The binder covers a stretch of β-sheet on a DUF493 domain-containing protein from Nevskia. The strands present a phenylalanine and several leucines beside a lysine and an arginine, while the bordering loops offer hydroxyls, backbone groups and further positive charges.

Target sequence: MNDAAPQPETPAAPAGLVYPCEFPLKVFIRPDEEAAARIAKLAHEQLAVGAVITTSRRLSSTGKYLALTLNFVAEDADHANRVIKAVMADPGVLLAL

Starting minibinder, 63 residues: MKSFSRKDAEEMADDLIRTYSPRIVEVIKQLGDIIIKERDKMSEDVYELLVSVFELLEERVFN

A model of the two together, with the target as the first chain:
């Protein structure tokens, strides 16, 4: 929780992220294990040298997509957005946010 | 193409809510922007999937 938290007058949602923070990027891809590895590498390339990225994956119940969760430390919103844009450039990606 | 069902959209919406619940309103806005900005790169089945996810999120979060 943010010690210098601003007013709680934001809309109904809680306050936004406080950076730097652990960012759980969801990436939904067509179910291709090579694409999953490639996408994790694209995300890692946007991070500082030596940065850690944790990857988990789940095949949807219908088998029509893989849901990846890429956890990394985002330094600020621009950094998070750079990772998202790099991943979205891959043609196997249905959605990243 | 008939790649995705209603169940795919429901499961994806549930996953997003579970992952982003403190920021889900911001995530809904991001999804809407993605659909608009990336429309030209989307196949018809992906577009229909993401529009369905967007509508489910709006219904579940704002209703």
């Amino acid at each position: 929780m943010n010690d210098a938290a601003p007013q709680p007058e934001t809309p109904a949602a809680p306050a936004g992220l406080v950076y730097p923070c652990e960012f759980p990027l969801k990436v939904f891809i067509r179910p291709d294990e090579e694409a999953a590895a490639r996408i994790a590498k694209l995300a890692h390339e946007q991070l500082a040298v030596g940065a850690v990225i944790t990857t988990s994956r789940r095949l949807s119940s219908t088998g029509k997509y893989l849901a990846l969760t890429l956890n990394f430390v985002a330094e600020d919103a621009d950094h998070a957005n750079r990772v998202i844009k790099a991943v979205m450039a891959d043609p196997g990606v249905l959605l990243a946010l | 193409m008939k790649s995705f069902s209603r169940k795919d959209a429901e499961e994806m919406a549930d996953d997003l809510i579970r992952t982003y619940s403190p920021r889900i309103v911001e995530v809904i806005k991001q999804l809407g922007d993605i659909i608009i900005k990336e429309r030209d790169k989307m196949s018809e089945d992906v577009y229909e999937l993401l529009v369905s996810v967007f509508e489910l999120l709006e219904e579940r979060v704002f209703n």

The binder's first helix crosses target Lys26, Phe28 and Arg58 and meets the loop from Ser60 to Tyr65. Its second and third helices reach target Leu95, Leu97 and Arg30. All structures and binding outcomes here are computed, with no experiment behind them. Each candidate is made from the incumbent, the best design so far, and judged against it.

The S3P+Q30E substitutions are predicted to spare affinity for the target. Binder position 3 hydrogen-bonds to target Lys64 through its backbone, a bond that proline preserves. In helix 2, Glu30 only grazes target Leu97, as the glutamine does, and also brushes Ala15. The starting design remains the incumbent.

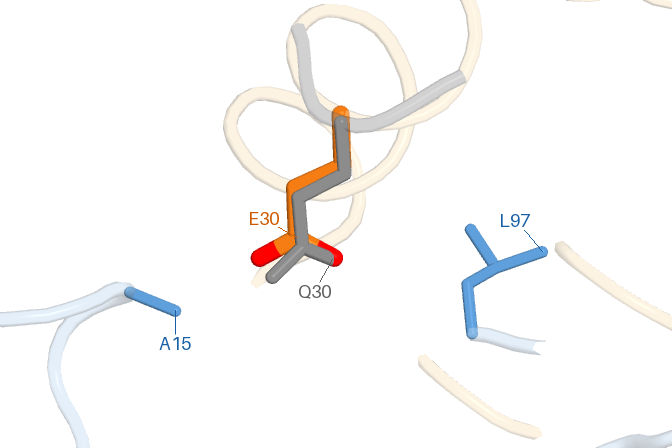
Q30E beside target Ala15 and Leu97, with the old side chain gray, the new one orange and target residues blue. Each close-up shows one of several predicted models, with close polar atoms joined by dashes; the text counts only contacts that most of the models share.

According to the structural model, K2E+D15A+L31K+S43D greatly decreases binding. In helix 1, alanine keeps Asp15's contact with target Phe28 but forfeits its salt bridges to Lys26 and Arg58. Binder Lys31 shifts to target Leu97, and neither it nor Ile34 now rests on target Leu95. These losses probably outweigh a new salt bridge from Asp43 to target Arg30.

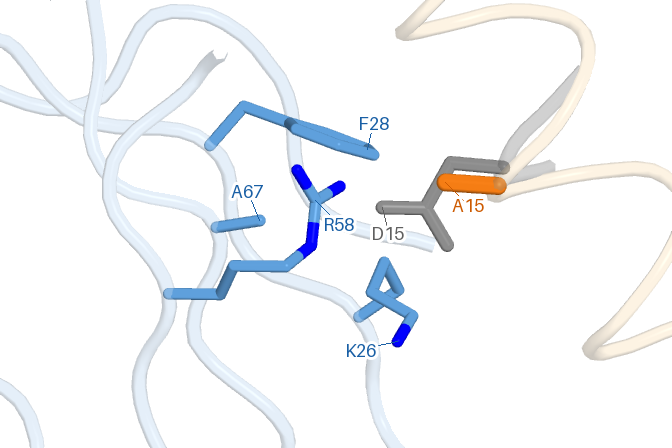
D15A with target Lys26, Phe28 and Arg58.

For Y20H+V46T, predicted binding is higher. At the end of helix 1, histidine keeps the tyrosine's hydrogen bond to the target backbone at Leu97 but gives up those at Pro24 and Lys26. In helix 3, where valine scarcely reaches the target, Thr46 hydrogen-bonds to target Arg30 and lies against Leu94. Threonine's hydroxyl and methyl seem suited to this mixed site, although neither substitution is tested alone. Both pass into the new incumbent.

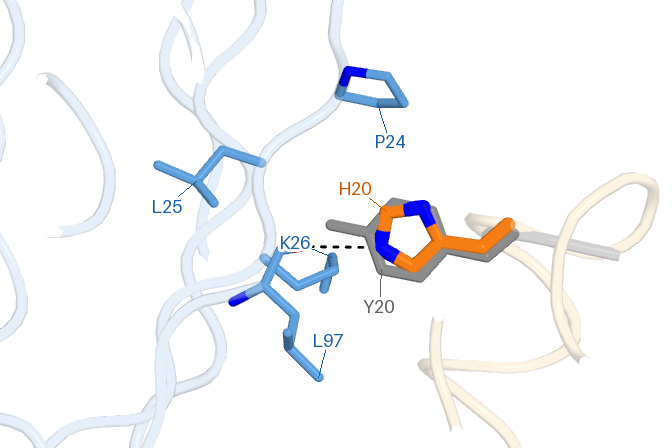
Y20H with target Pro24, Lys26 and Leu97.

If we introduce T19W+L31W, we can expect much looser binding. Trp19 leaves the threonine's contact with target Pro24 to lie on Lys26, Phe28 and Ala67, and binder Trp31 also reaches target Phe28. Meanwhile, Asp15 loses its salt bridge to target Lys26, and His20 its bond to target Leu97. The large rings appear to gain surface by displacing polar contacts.

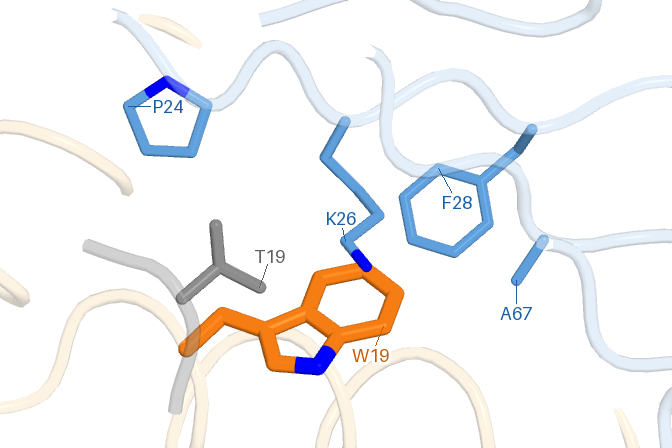
T19W among target Pro24, Lys26, Phe28 and Ala67.

The E11H+T46W substitutions severely compromise predicted affinity. Binder Glu11 hydrogen-bonds to both the side chain and the backbone of target Ser61, whereas histidine does neither. Trp46 spreads over target Phe28, Tyr65 and Leu94 but drops the threonine's bond to Arg30. Binder Asp8 finds new bonds to the target loop, apparently too little compensation.

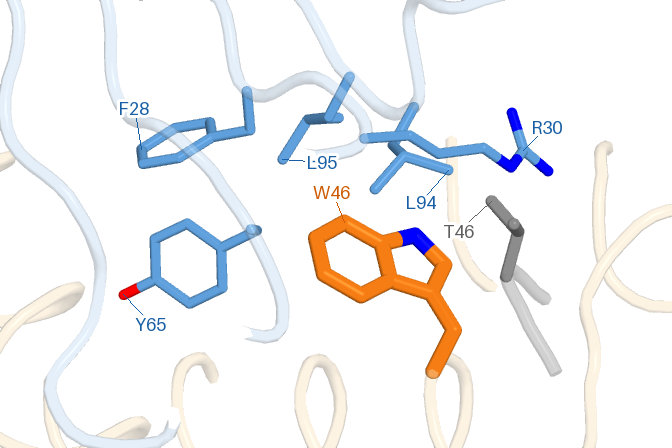
T46W with target Phe28, Arg30, Tyr65 and Leu94.

In the model, D8L+L16P sharply decreases binding. The candidate cannot be placed reliably, so any explanation rests on the incumbent, where Asp8 hydrogen-bonds to target Thr62 and Leu16 lies against target Lys26, Phe28 and Leu97. A leucine side chain cannot make that bond, and proline, lacking an amide hydrogen, probably disrupts helix 1.

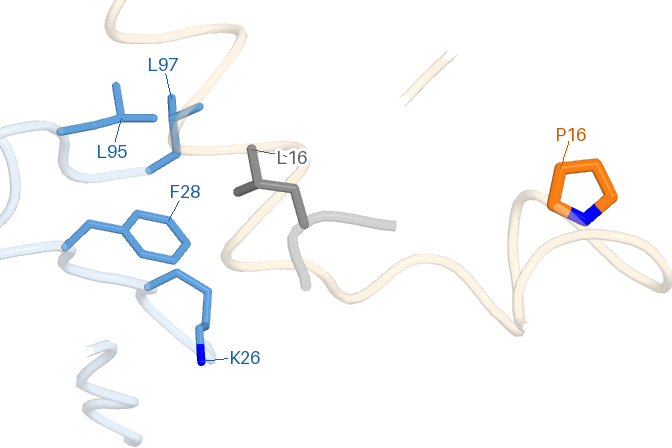
L16P laid onto the incumbent's pose, near target Lys26, Phe28 and Leu97.

For F4L+M12L, computed binding is far lower. Binder position 4 abandons target Lys64 and Leu94 for Thr62. Leu12 still touches target Phe28 but loses the methionine's packing and backbone hydrogen bond with Tyr65. Both substitutions preserve hydrophobicity, which suggests that shape and reach matter at one or both positions.

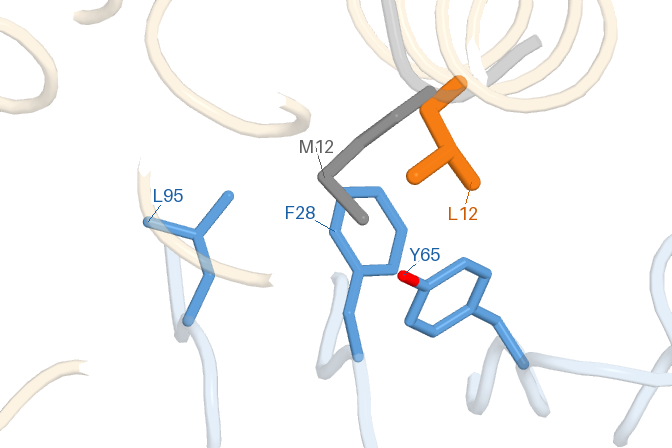
M12L beside target Phe28, Tyr65 and Leu95.

With M12F+E26F, what we see is looser predicted binding. Phe12 keeps the methionine's contacts and adds target Leu95. In helix 2, Phe26 loses the glutamate's contact with target Ala15, and elsewhere binder Ser43 releases its hydrogen bond to target Arg30. The contacts do not settle which substitution is responsible.

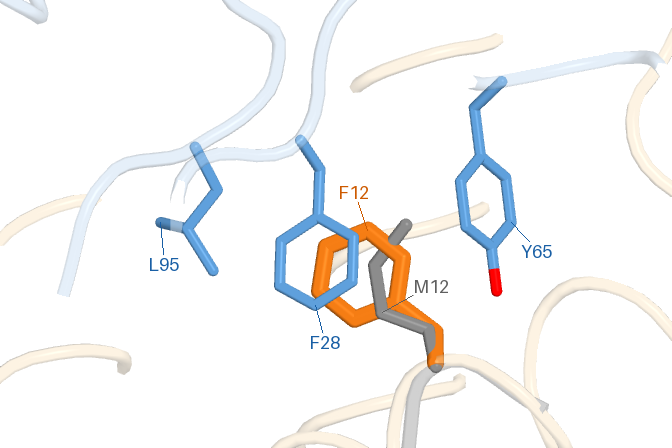
M12F beside target Phe28, Tyr65 and Leu95.

The E26P+I34V+L49Y+L50I substitutions are predicted to compromise affinity heavily. Binder Ile34 and Leu50 both rest on target Leu95, and neither the shorter valine nor the differently branched isoleucine keeps that contact. Tyr49 merely skims target Tyr65. Pro26 still meets target Ala15 but may strain helix 2, and binder Ser43 and Asp45 both let go of target Arg30.

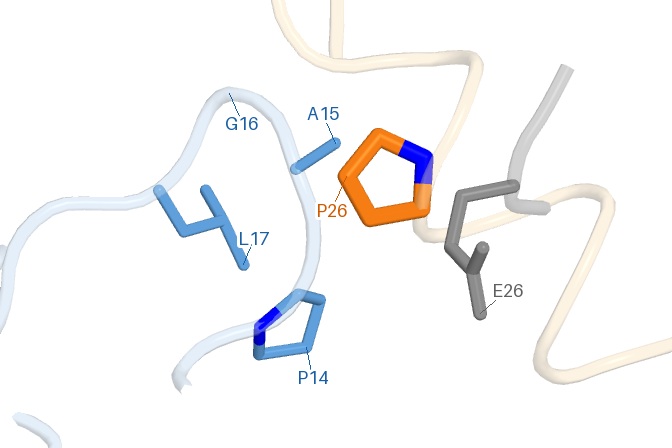
E26P beside the target loop from Pro14 to Leu17.

According to the model, S3P+T19V+R23N+E26P decreases binding. Binder Pro3 and Val19 retain their predecessors' contacts. Asn23, however, hardly reaches target Leu17, against which the longer arginine lies, and Pro26 moves from target Ala15 to Pro14. A poorer fit to this loop is a plausible cause.

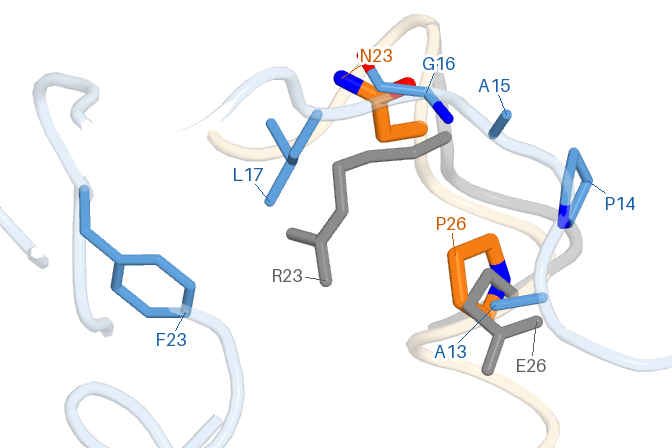
R23N and E26P with target Pro14, Ala15, Gly16 and Leu17.

For S43T+F54H, predicted binding is steady. Threonine keeps a hydroxyl in the binder loop and, like serine, hydrogen-bonds to target Arg30. Binder position 54 has no lasting contact with the target in either form. The incumbent stays as it is.

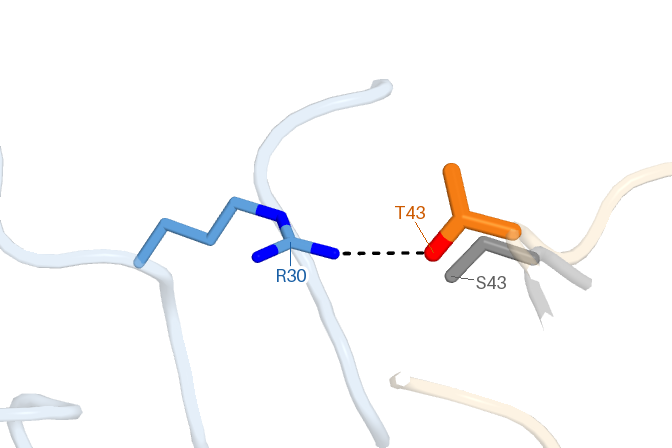
S43T beside target Arg30.

If we introduce T19I+E26P, the model gives looser binding. Ile19 covers target Pro24 and Lys26 as threonine does, but that lysine loses its salt bridge with binder Asp15 and now lies near the like charge of binder Arg18. Pro26 also loses touch with target Ala15. Either the poorer charge pairing or a proline within the helix could explain the decline.

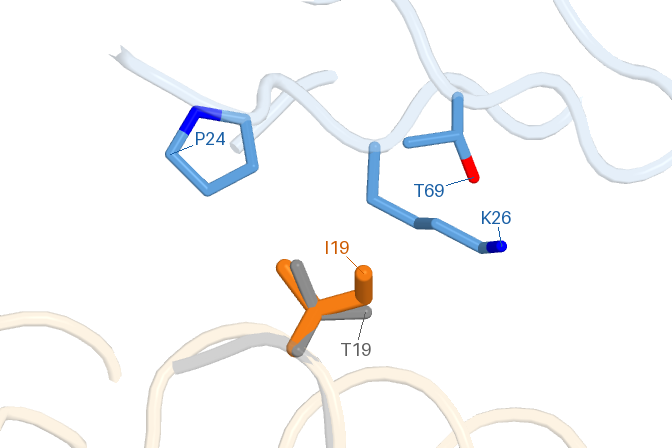
T19I with target Pro24, Lys26 and Thr69.

The M1Q+K2E+S5T+Q30E substitutions boost predicted affinity. The first three lie in the binder's N-terminal loop and touch the target faintly or not at all. Glu30 trades the glutamine's packing on target Leu97 for a hydrogen bond to the backbone of target Ala15. That bond may help, but Q30E brings no gain in its earlier pairing with S3P, so the effect may depend on context or on the other substitutions. All four enter the new incumbent.

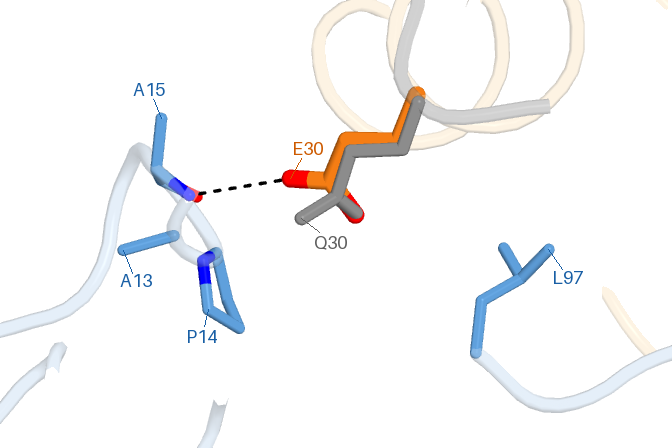
Q30E with target Ala13, Pro14, Ala15 and Leu97.

According to the structural model, K7E+I36E leaves binding essentially unaffected. Glu7 leans on target Thr62 just as lysine does, suggesting a contact indifferent to charge, and binder position 36 has no stable target partner before or after. Neither substitution is carried forward.

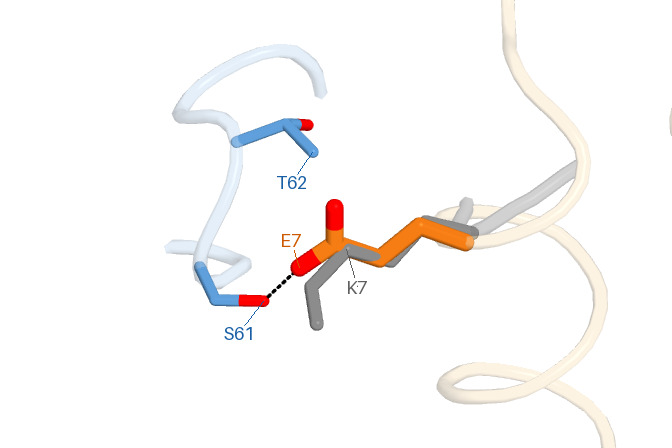
K7E beside target Ser61 and Thr62.

For E11Y+D15I+L31M+E38M, predicted binding is much lower, and no dependable arrangement of the complex emerges. In the incumbent, Glu11 and Asp15 both pair with target Arg58, and they also hold target Ser61 and Lys26, respectively. Removing both carboxylates from this basic patch is a likely cause, although replacing Leu31, which covers target Leu95 and Leu97, may contribute.

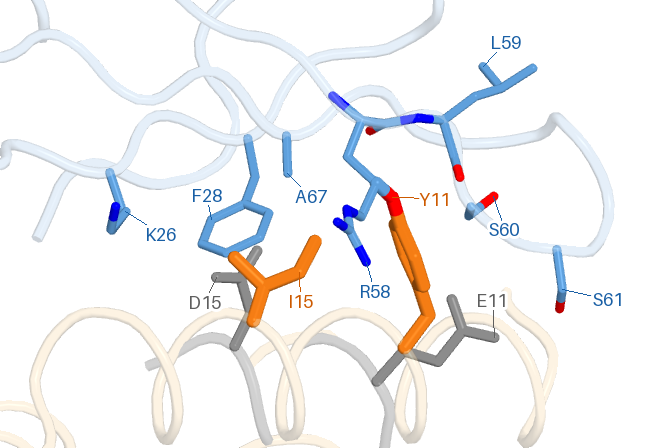
E11Y and D15I with target Lys26, Phe28, Arg58 and Ser61.

On introducing E11K+R23Y+E30R+T46S, we see far looser modelled binding. Lys11 reverses the charge that pairs with target Arg58 and loses the bonds to Ser61. Binder Tyr23 and Arg30 both find packing, but neither keeps its predecessor's bond to the backbone of target Ala15. Ser46 only brushes target Arg30 and Leu94, hinting that threonine's methyl helps seat its hydroxyl.

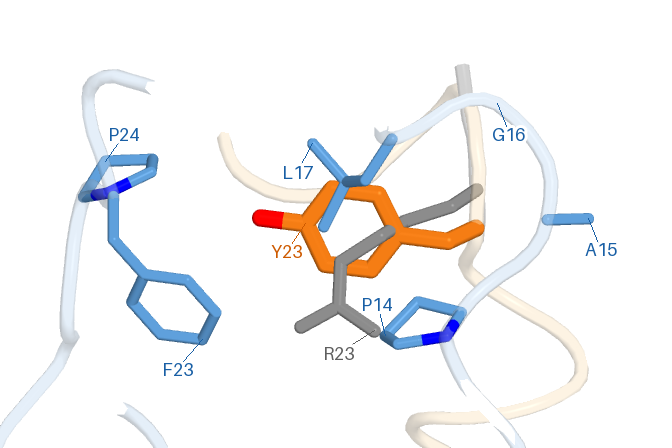
R23Y with target Pro14, Ala15 and Leu17.

The D8G+E11D+D15H+I34P substitutions badly compromise computed affinity, leaving the binder's placement uncertain. They remove or shorten the helix 1 acids that engage target Thr62, Ser61, Arg58 and Lys26, and replace an isoleucine that rests on target Leu95. Glycine and proline may also destabilize the helices themselves.

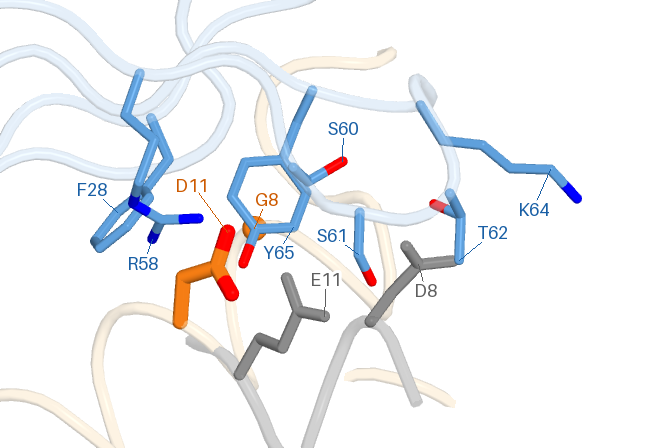
E11D and D8G laid onto the incumbent's pose, near target Arg58, Ser61, Thr62 and Lys64.

In the model, R23E+E30Y strongly decreases binding. Glu23 settles on target Pro14, giving up the arginine's contact with Leu17. Tyr30 reaches target Pro11, Ala12 and Leu97 and bonds to the backbone of Ala96. Yet both hydrogen bonds to target Ala15 disappear and binder Leu31 leaves target Leu97, losses that seem to outweigh the new contacts.

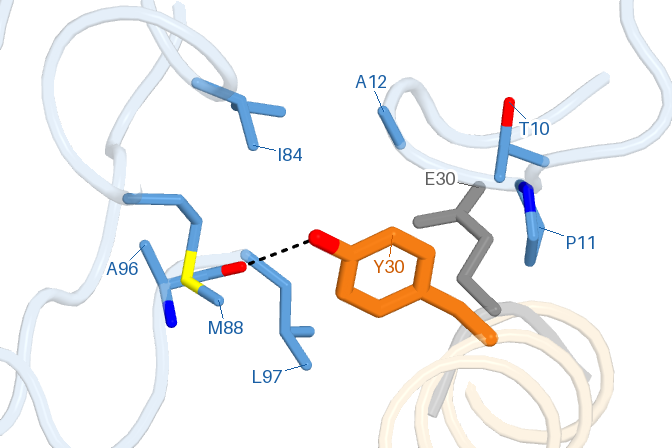
E30Y with target Pro11, Ala12, Ala96 and Leu97.

For M12L+D15L+R23M+L50Y, expected binding is far lower. The modelled complex is too uncertain to reveal new contacts. In the incumbent, these positions engage target Phe28 and Tyr65, the basic pair Lys26 and Arg58, the Ala15 loop, and Leu95. Leucine cannot replace the salt bridges of binder Asp15, but the loss may well be shared among the substitutions.

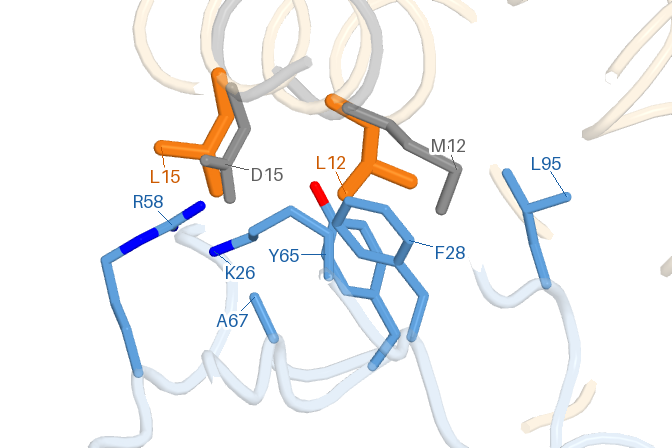
D15L and M12L laid onto the incumbent's pose, near target Lys26, Phe28, Arg58 and Tyr65.

The best design overall combines Y20H+V46T with M1Q+K2E+S5T+Q30E. It is predicted to bind far better than the starting design, and its interface is modelled with confidence.

Final sequence: QESFTRKDAEEMADDLIRTHSPRIVEVIKELGDIIIKERDKMSEDTYELLVSVFELLEERVFN

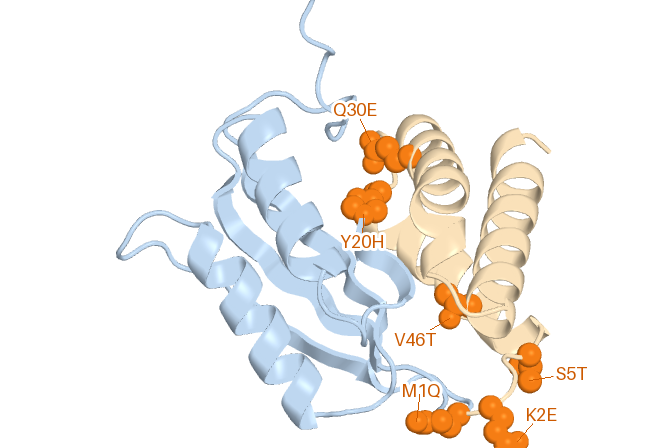
The final complex, with the target pale blue, the binder pale orange and side chains that differ from the start as orange spheres.

Against this target, the predictions favor an acidic face on binder helix 1: Asp8 for target Thr62, Glu11 for target Ser61 and Arg58, and Asp15 for target Lys26 and Arg58. Beside it they favor closely fitted nonpolar side chains, with Met12 and Leu16 over target Phe28, and binder Phe4, Val27, Leu31, Ile34 and Leu50 along the target's C-terminal leucines. Polar groups complete the preferred interface: Thr46 bonds to target Arg30, His20 to the target backbone at Leu97, and binder Arg23 and Glu30 to the target backbone at Ala15.

Binder positions 7, 36 and 54 tolerate the substitutions tried. Because every candidate carries several changes, the role of any single position remains an inference. Taken together, the predictions argue against removing the helix 1 acids, placing proline in a helix, trimming the side chains around target Leu95, or adding large aromatic rings at the expense of existing hydrogen bonds and salt bridges.